The target is a DUF1844 domain-containing protein from Bacillales. Its binding site is mostly helical, with a short stretch of loop, and mixes aromatic and other hydrophobic side chains with charged ones.

Target sequence: MTNTKDENLAKEHLLDFVGYVLTSTRGLYREPQSYGPMRMIDTLEKALMLLKEQGLEEESLDQIMGILRENRWKVTADPEAYALAIDEAIQHLVTVTLQEKD

The starting design is an 89-residue minibinder: SAQELSPEEQEALALLLKLIGQISKESLKEVAKAKGQFLAREVLWQVVHEEFKDSVSEEDLAKVMLIIHNLSKERFKEVIERVEELASQ

Co-folded model of the target and the binder:
Amino acid sequence: MTNTKDENLAKEHLLDFVGYVLTSTRGLYREPQSYGPMRMIDTLEKALMLLKEQGLEEESLDQIMGILRENRWKVTADPEAYALAIDEAIQHLVTVTLQEKD
Amino acid sequence: SAQELSPEEQEALALLLKLIGQISKESLKEVAKAKGQFLAREVLWQVVHEEFKDSVSEEDLAKVMLIIHNLSKERFKEVIERVEELASQ
């Protein structure tokens, strides 16, 4: 059972996400190109949190979130290691999409 | 309801607060004028980046960017209260 306060909080979180994407997109015009992957990964983490809030619970999505958070601070310090972690996260998402076709 | 921060997040927040103490009053006022949390976060980040891009490493600034955008609303309100305090002195 949902109530109006929970519905308003969910709407607030979605609007915050839209605001973040809009301001991040505008910010990228002023920032070095190296900030692009960092903002995209932060956007992805926020999107995954929204999916969980909506009740989409998949083990592979939890694994993706874990990979992103464990490697968050490597984005600039070790870009090649971070890219490999993203490759792993992609494979987990592929798993989710194959399960949905079944 | 206090957001738990990892050691890396605590370090990034400490750096953010240190840098805020070094921002010009004019720029602090610009942050304080921003309405709503998502805009205030971006304005704060842009001010920090512009002021410190030549004196703070890209890696440290990236950590500051991430903490600005990942603090809970409650913790970010505390950051903005500090900005407002400094802007009004």
């Amino acid at each position: 059972m949902t109530n109006t306060k929970d519905e308003n909080l969910a709407k607030e979180h979605l609007l915050d996400f839209v605001g973040y994407v809009l301001t991040s997109t505008r910010g990228l015009y002023r920032e070095p190109q190296s900030y692009g992957p960092m903002r995209m990964i932060d956007t992805l983490e926020k999107a995954l949190m929204l999916l969980k809030e909506q009740g989409l619970e998949e083990e592979s999505l939890d694994q993706i979130m874990g990979i992103l958070r464990e490697n968050r601070w490597k984005v600039t310090a070790d870009p090649e290691a971070y890219a490999l972690a993203i490759d792993e996260a992609i494979q987990h998402l592929v798993t989710v999409t194959l399960q949905e076709k079944d | 309801s206090a957001q738990e921060l990892s050691p890396e997040e605590q370090e990034a927040l400490a750096l953010l607060l240190k840098l805020i103490g070094q921002i010009s009053k004019e720029s602090l006022k610009e942050v304080a004028k921003a309405k709503g949390q998502f805009l205030a976060r971006e304005v704060l980040w842009q001010v920090v980046h512009e002021e410190f891009k030549d004196s703070v490493s890209e890696e440290d600034l990236a950590k500051v960017m991430l903490i600005i955008h990942n603090l809970s609303k409650e913790r970010f309100k505390e950051v903005i209260e500090r900005v407002e305090e400094l802007a009004s002195q």

Every structure and binding effect here is predicted by computation, and none is measured in an experiment. Each variant is made from the running best, which at first is the starting design. Target residues are always marked as the target's, and all others belong to the binder.

What happens with E8V in helix 1, together with E42R and Q46K in helix 3? The variant is a far poorer predicted binder, and the starting design stays. Originally E8 touches target W73, E42 forms a salt bridge with target R39, and Q46 hydrogen-bonds to target E31. The variant cannot be placed reliably, so its contacts are unknown. Added positive charge near target R39 may be unfavorable, but no substitution is tested alone.

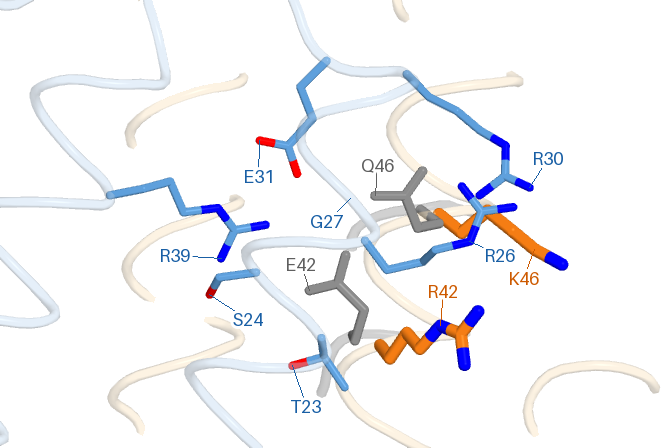
E42R and Q46K near target T23, E31 and R39, with old side chains gray, new ones orange and target residues blue. Here and below, any dashes link polar atoms that lie close in one sampled model; the text goes by what most predictions agree on, which may be fewer bonds.

How does the design respond to E9F in helix 1, with E42H and H49F in helix 3? It becomes a better predicted binder, and all three substitutions carry forward. F9 gives up a salt bridge to target R72 but stays against target W73. H42 trades the bridge to target R39 for a hydrogen bond to the backbone of target T23, and removes a negative charge near target E31. F49 rests on target E31 and P32, where histidine made only glancing contact. Better packing and less repulsion could both contribute.

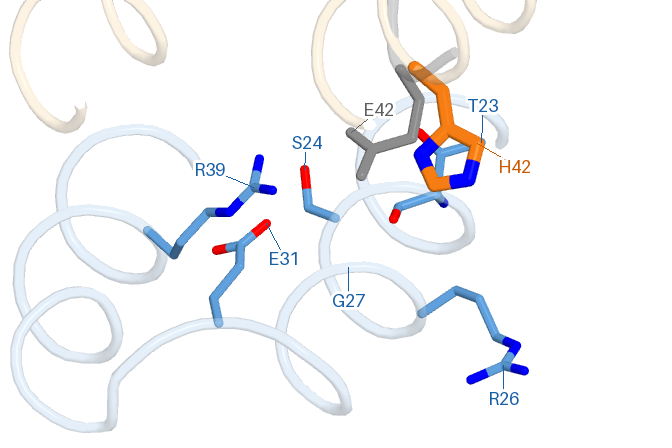
E42H beside target T23, E31 and R39.

What if F9E is combined with H69N and N70R in helix 4? This gives a poorer predicted binder, which is set aside. Positions 9 and 69 keep their partners. R70 replaces hydrogen bonds to target D42 and K46 with salt bridges to target D42 and E45, but lies close to the positive target R72. That repulsion, or losing the ring against target W73, may outweigh the new bridges.

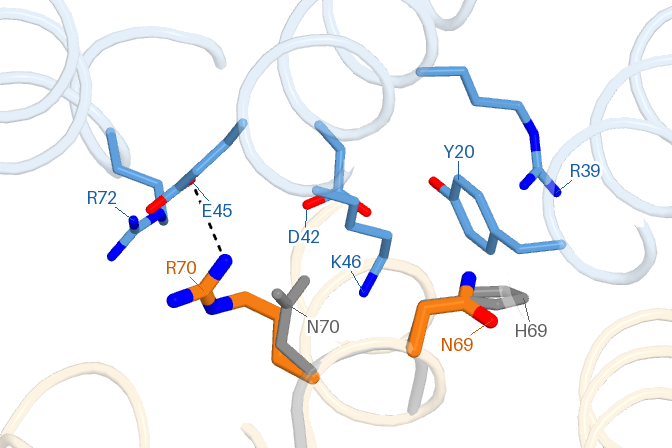
N70R and H69N among target Y20, D42, E45, K46 and R72.

What comes of F9W and H42D, along with E59W in helix 4? The result is a far better predicted binder and the new running best. D42 hydrogen-bonds to target T23 and the backbone of target S24, touches target Y20, and makes the salt bridge to target R39 that histidine lacked. W9 stays on target W73, while position 59 goes from touching target T76 and A77 to target S34 and T76. Nearby in helix 3, Q37 and F38 gain backbone hydrogen bonds with target D16. A short acid may help seat this helix, though the three substitutions share the credit.

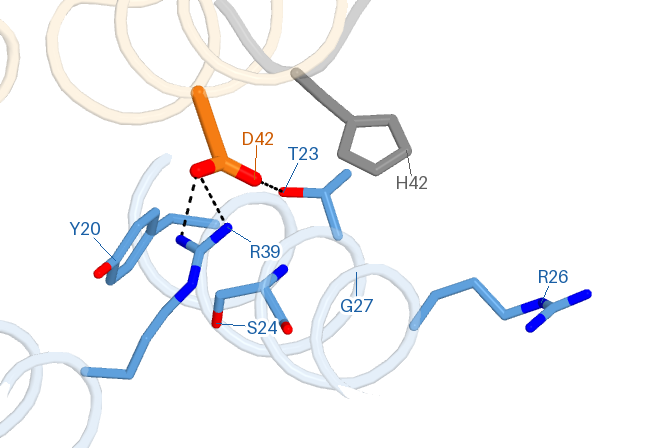
H42D with target Y20, T23, S24 and R39.

Where do W9V, D42L and W59Y lead? They make a far poorer predicted binder and are dropped. V9 still meets target W73, but Y59 only grazes target T76. Leucine resembles aspartate in shape without its polar atoms, so L42 touches target T23 with neither hydrogen bonds nor a salt bridge. The backbone bonds from Q37 and F38 to target D16 also disappear.

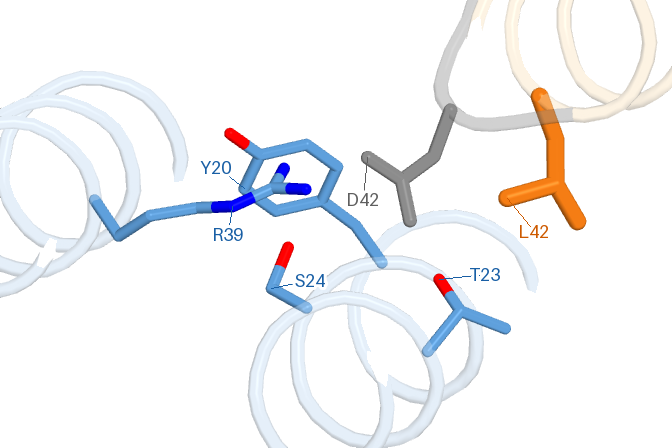
D42L with target Y20, T23, S24 and R39.

What does H69N do alone? The variant is about as good a predicted binder as the running best, which keeps H69. Asparagine preserves the hydrogen bond to target K46 and the contact with target D42, while losing target Y20. This suggests that the earlier setback involving H69N owed more to F9E or N70R, although the surrounding design differed.

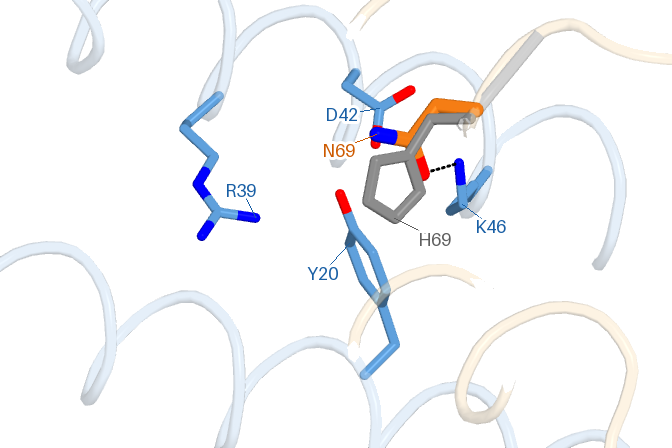
H69N near target Y20, D42 and K46.

How does M65F, in helix 4, fare? It yields a better predicted binder and joins the running best. Methionine lies against target Y35, M38 and R39, whereas phenylalanine covers target M38, R39 and D42. The rigid ring probably fills this space more snugly than the flexible chain, enough to offset small contact losses elsewhere.

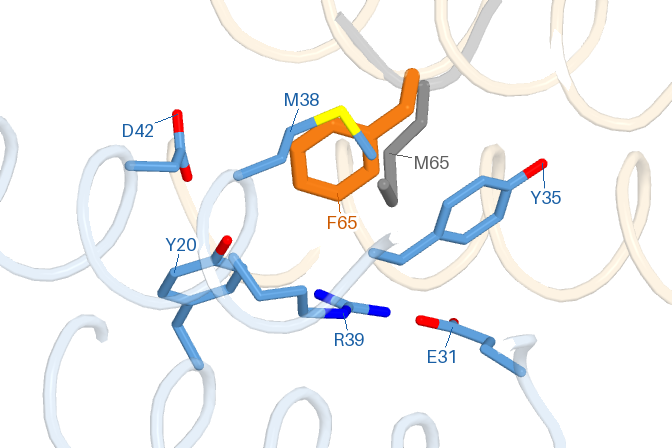
M65F among target Y35, M38, R39 and D42.

What is the effect of D42Y in helix 3? The design becomes a poorer predicted binder, so D42 stays. Tyrosine touches target T23 but loses the hydrogen bond to it and the salt bridge to target R39, and Q37 and F38 lose their backbone bonds to target D16. This single substitution supports the idea that aspartate's small size and charge suit the spot.

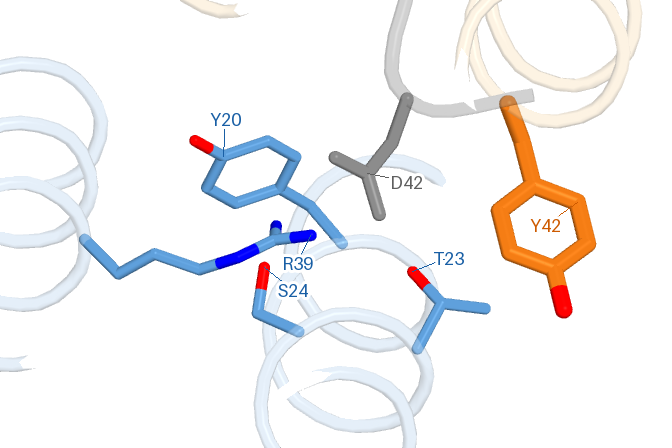
D42Y beside target Y20, T23 and R39.

And what of L39N, a turn earlier in that helix? It is a far poorer predicted binder and is not kept. Leucine lies against target G19 and T23 and makes a backbone hydrogen bond with target D16, while asparagine merely brushes target T23. Neighboring Q37 and F38 lose their bonds to target D16 too, suggesting that leucine's hydrophobic contact positions the whole segment.

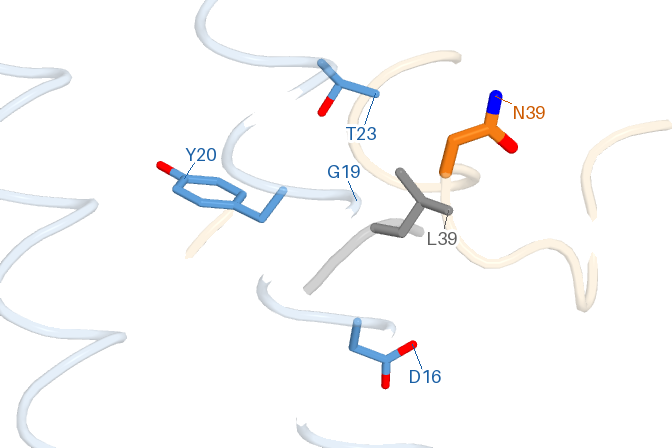
L39N near target D16, G19 and T23.

What follows from W9E and D42E, with A62G in helix 4? A far poorer predicted binder results, leaving the running best unchanged. E9 still touches target W73. E42 keeps the bridge to target R39, but the longer acid approaches target E31 and loses the hydrogen bond to target T23. G62 gives up alanine's packing against target Y35 and M38, and glycine also tends to destabilize helices. Any of these changes could contribute.

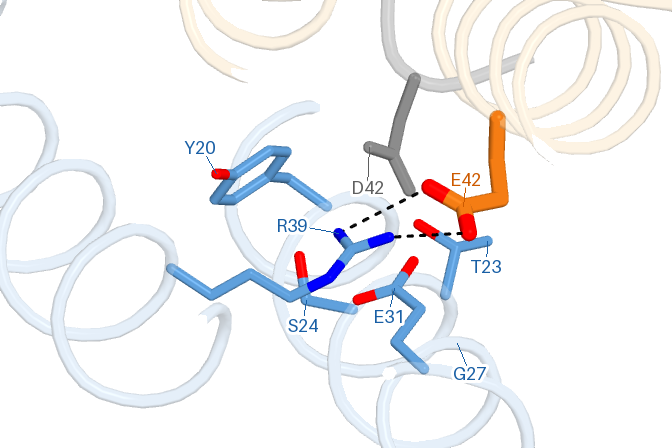
D42E with target T23, E31 and R39.

How about F49I in helix 3, plus E58L and A62Y in helix 4? This variant is a far poorer predicted binder and is discarded. I49 loses the ring's contacts with target R30 and P32, and L58 loses hydrogen bonds to target S34 and Y35. Y62 leaves target Y35 and reaches target R72, V75 and T76. The binder shifts on the target, perhaps to accommodate the tyrosine.

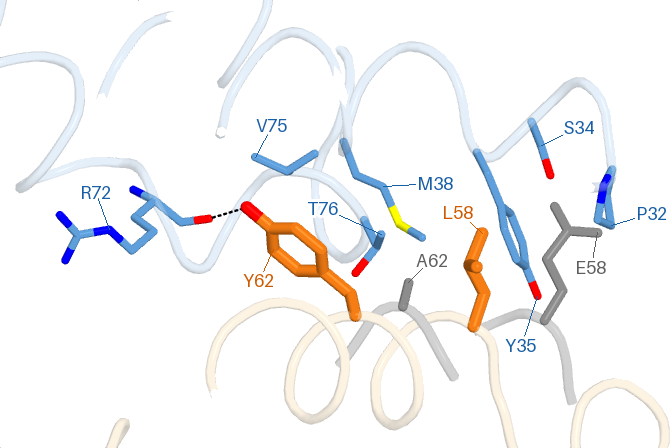
A62Y and E58L among target S34, Y35, M38, V75 and T76.

What does the loop substitution G36E do alongside L61M and N70W in helix 4? Together they give a far poorer predicted binder, and none is retained. Position 36 loses a faint contact with target D16, position 61 remains marginal, and W70 touches target R72 without asparagine's hydrogen bond. Q37 and F38 lose their backbone bonds to target D16, possibly because the preceding loop depends on glycine's flexibility.

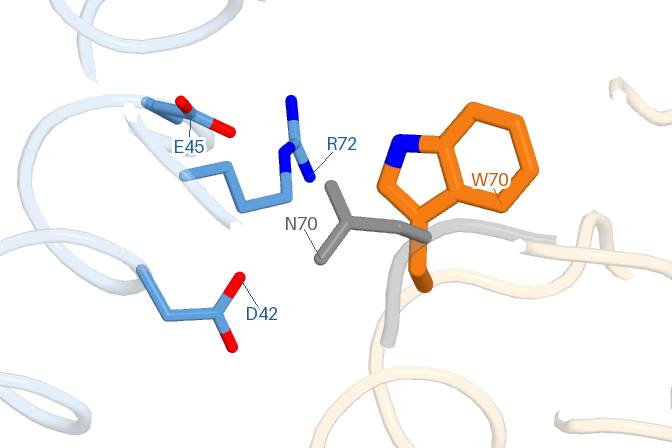
N70W near target D42, E45 and R72.

What happens when F65W enlarges the ring in helix 4? The variant is a far poorer predicted binder, so F65 remains. Tryptophan meets the same target M38, R39 and D42, and L66 loses contact with target M38. These contacts do little to explain so large a drop, though crowding is plausible.

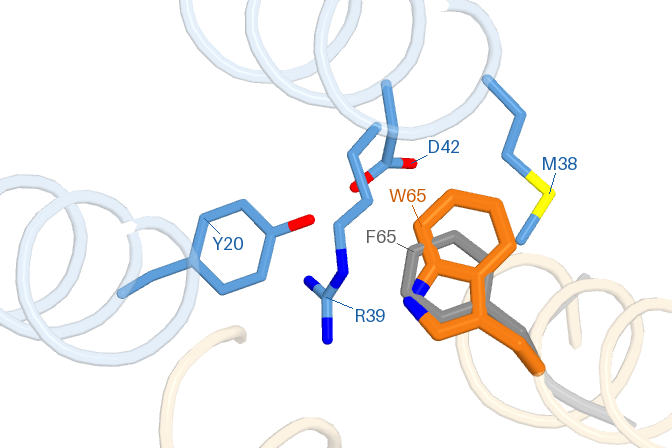
F65W against target M38, R39 and D42.

How does L39Q in helix 3 compare with the running best? It makes a poorer predicted binder, and leucine is kept. Glutamine finds no lasting partner, giving up leucine's contacts with target D16, G19 and T23. Both amides tried here fall short, which points to a need for a hydrophobic side chain.

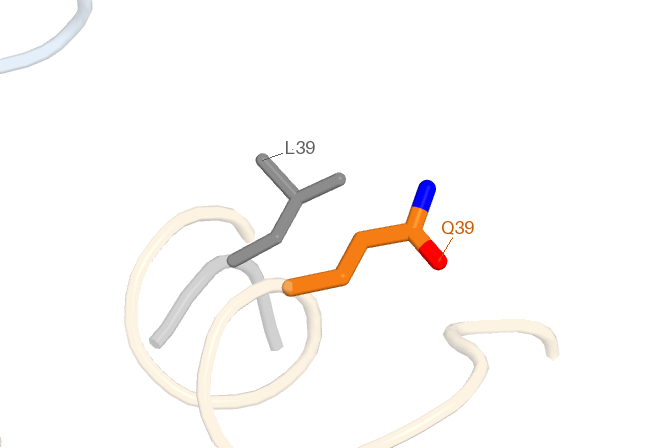
L39Q, with the old binder laid onto the new pose and no target residue close enough to draw.

What if W9F accompanies F38E and L39N in helix 3? The outcome is a far poorer predicted binder, which is not carried forward. F9 stays on target W73, but N39 has no stable contact. F38 had nestled among target D16, F17, Y20, K46, M49 and L50, and E38 exchanges that packing for a negative charge near target D16. That looks costly, but L39N alone already causes a large drop, so the share due to F38E is uncertain.

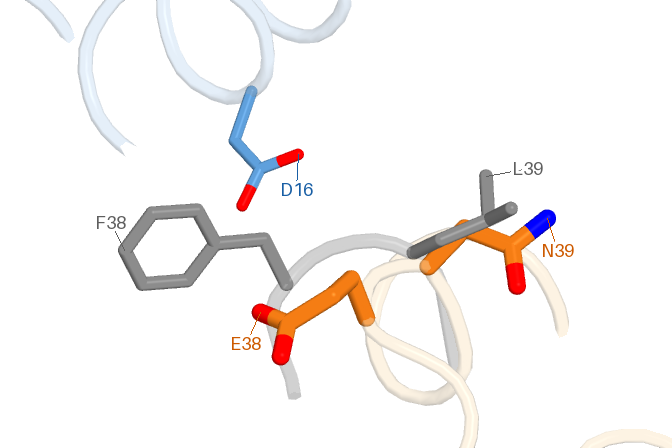
F38E and L39N near target D16, with the old binder laid onto the new pose.

What do F49E in helix 3 and A62L and H69R in helix 4 bring? They produce a far poorer predicted binder, and the running best holds. R69 gains a salt bridge to target D42 but sits near the like-charged target R39, and L62 adds contact with target T76. E49 all but leaves the patch of target R30, E31, P32 and Y35, where W45 and E58 also lose contacts. Uncovering this patch may cost more than the additions return.

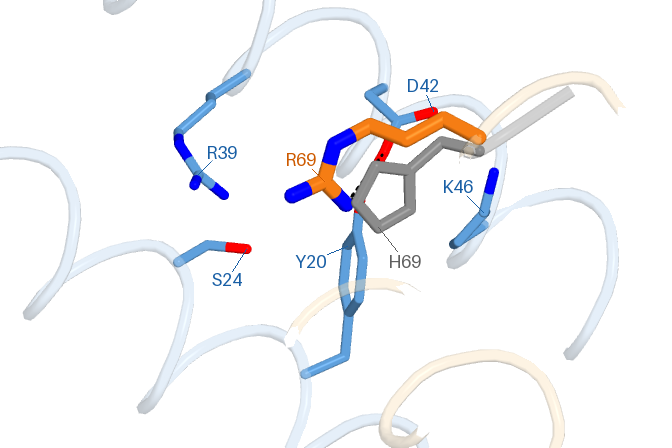
H69R among target Y20, R39, D42 and K46.

Does Q46E in helix 3 change the picture? The variant is neither a clearly better nor a clearly poorer predicted binder, and Q46 stays. Glutamine only skims target T23, G27 and R39, while glutamate forms a salt bridge with target R30. Charged groups give up favorable contact with water when they pair, which may cancel the benefit.

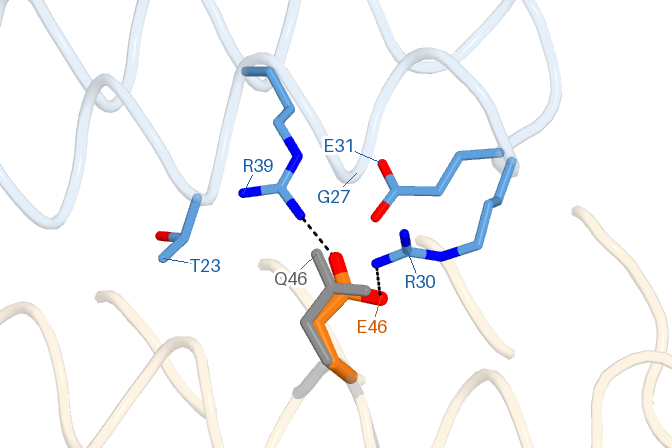
Q46E near target G27, R30 and R39.

How do Q37R and D42V in helix 3 work with H69Y in helix 4? The combination is a far poorer predicted binder and is left behind. R37 gains salt bridges to target E12 and D16, where glutamine made a backbone bond to the latter. However, V42 loses aspartate's polar links to target T23 and R39, Y69 loses contact with target D42, and F38 parts from target D16. The new bridges apparently cannot compensate.

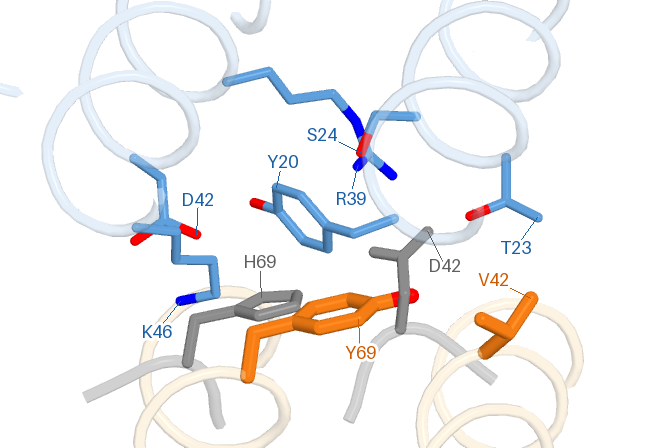
H69Y and D42V with target Y20, T23, R39, D42 and K46.

What does adding a hydroxyl with A62S do in helix 4? It gives a comparable predicted binder, and the running best keeps alanine. Serine preserves the contacts with target Y35 and M38 and adds a hydrogen bond to target T76. The position seems to accept a small polar side chain without gaining from it.

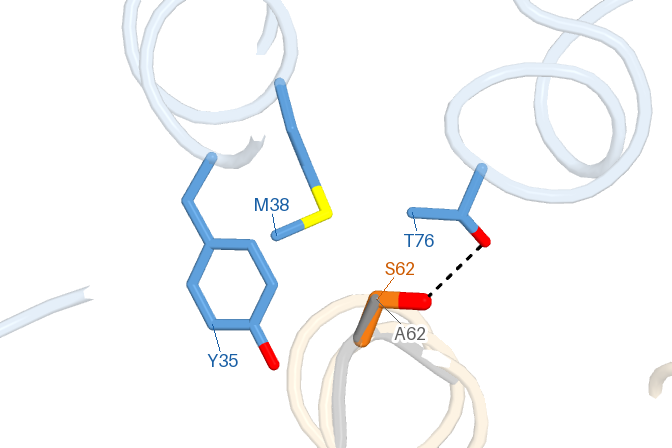
A62S beside target Y35, M38 and T76.

The best design overall carries E9W, E42D, H49F, E59W and M65F relative to the start. It is a far better predicted binder than the starting design, with a confidently modelled interface.

Final sequence: SAQELSPEWQEALALLLKLIGQISKESLKEVAKAKGQFLARDVLWQVVFEEFKDSVSEWDLAKVFLIIHNLSKERFKEVIERVEELASQ

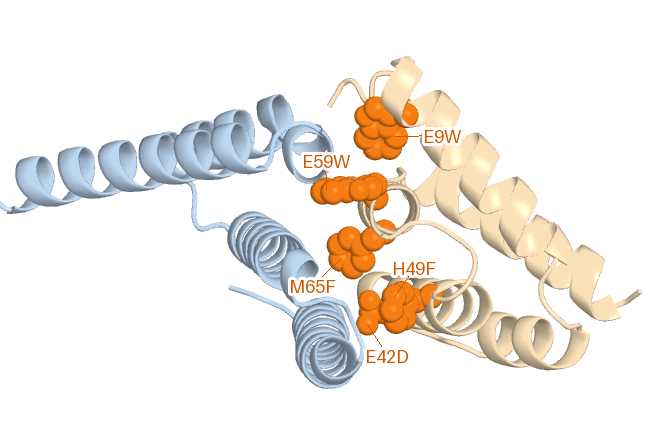
The whole final complex, with the target pale blue, the binder pale orange and side chains that differ from the start as orange spheres.

The predictions favor a binder whose helices 3 and 4 carry most of the interface. In helix 3, they favor backbone hydrogen bonds from positions 37 to 39 to target D16, a phenylalanine at 38 against target F17, Y20, M49 and L50, and a hydrophobic leucine at 39. Position 42 does best with a short acid that reaches target T23 and R39, and aromatic residues at 45 and 49 cover the region around target E31 and Y35.

In helix 4, the favored pattern is a hydrogen-bonding glutamate at 58, a small residue at 62, phenylalanine at 65, and histidine or asparagine at 69 for target K46. Tryptophans at 9 and 59 meet target W73 and T76, though their benefit, like that of F38, F49 and E58, is never isolated.

The predictions disfavor polar amides at 39, tyrosine at 42 and tryptophan at 65. Less directly, they argue against aliphatic residues at 42 and glycine or bulky residues at 62. They also give no support to adding salt bridges at the expense of existing packing and hydrogen bonds.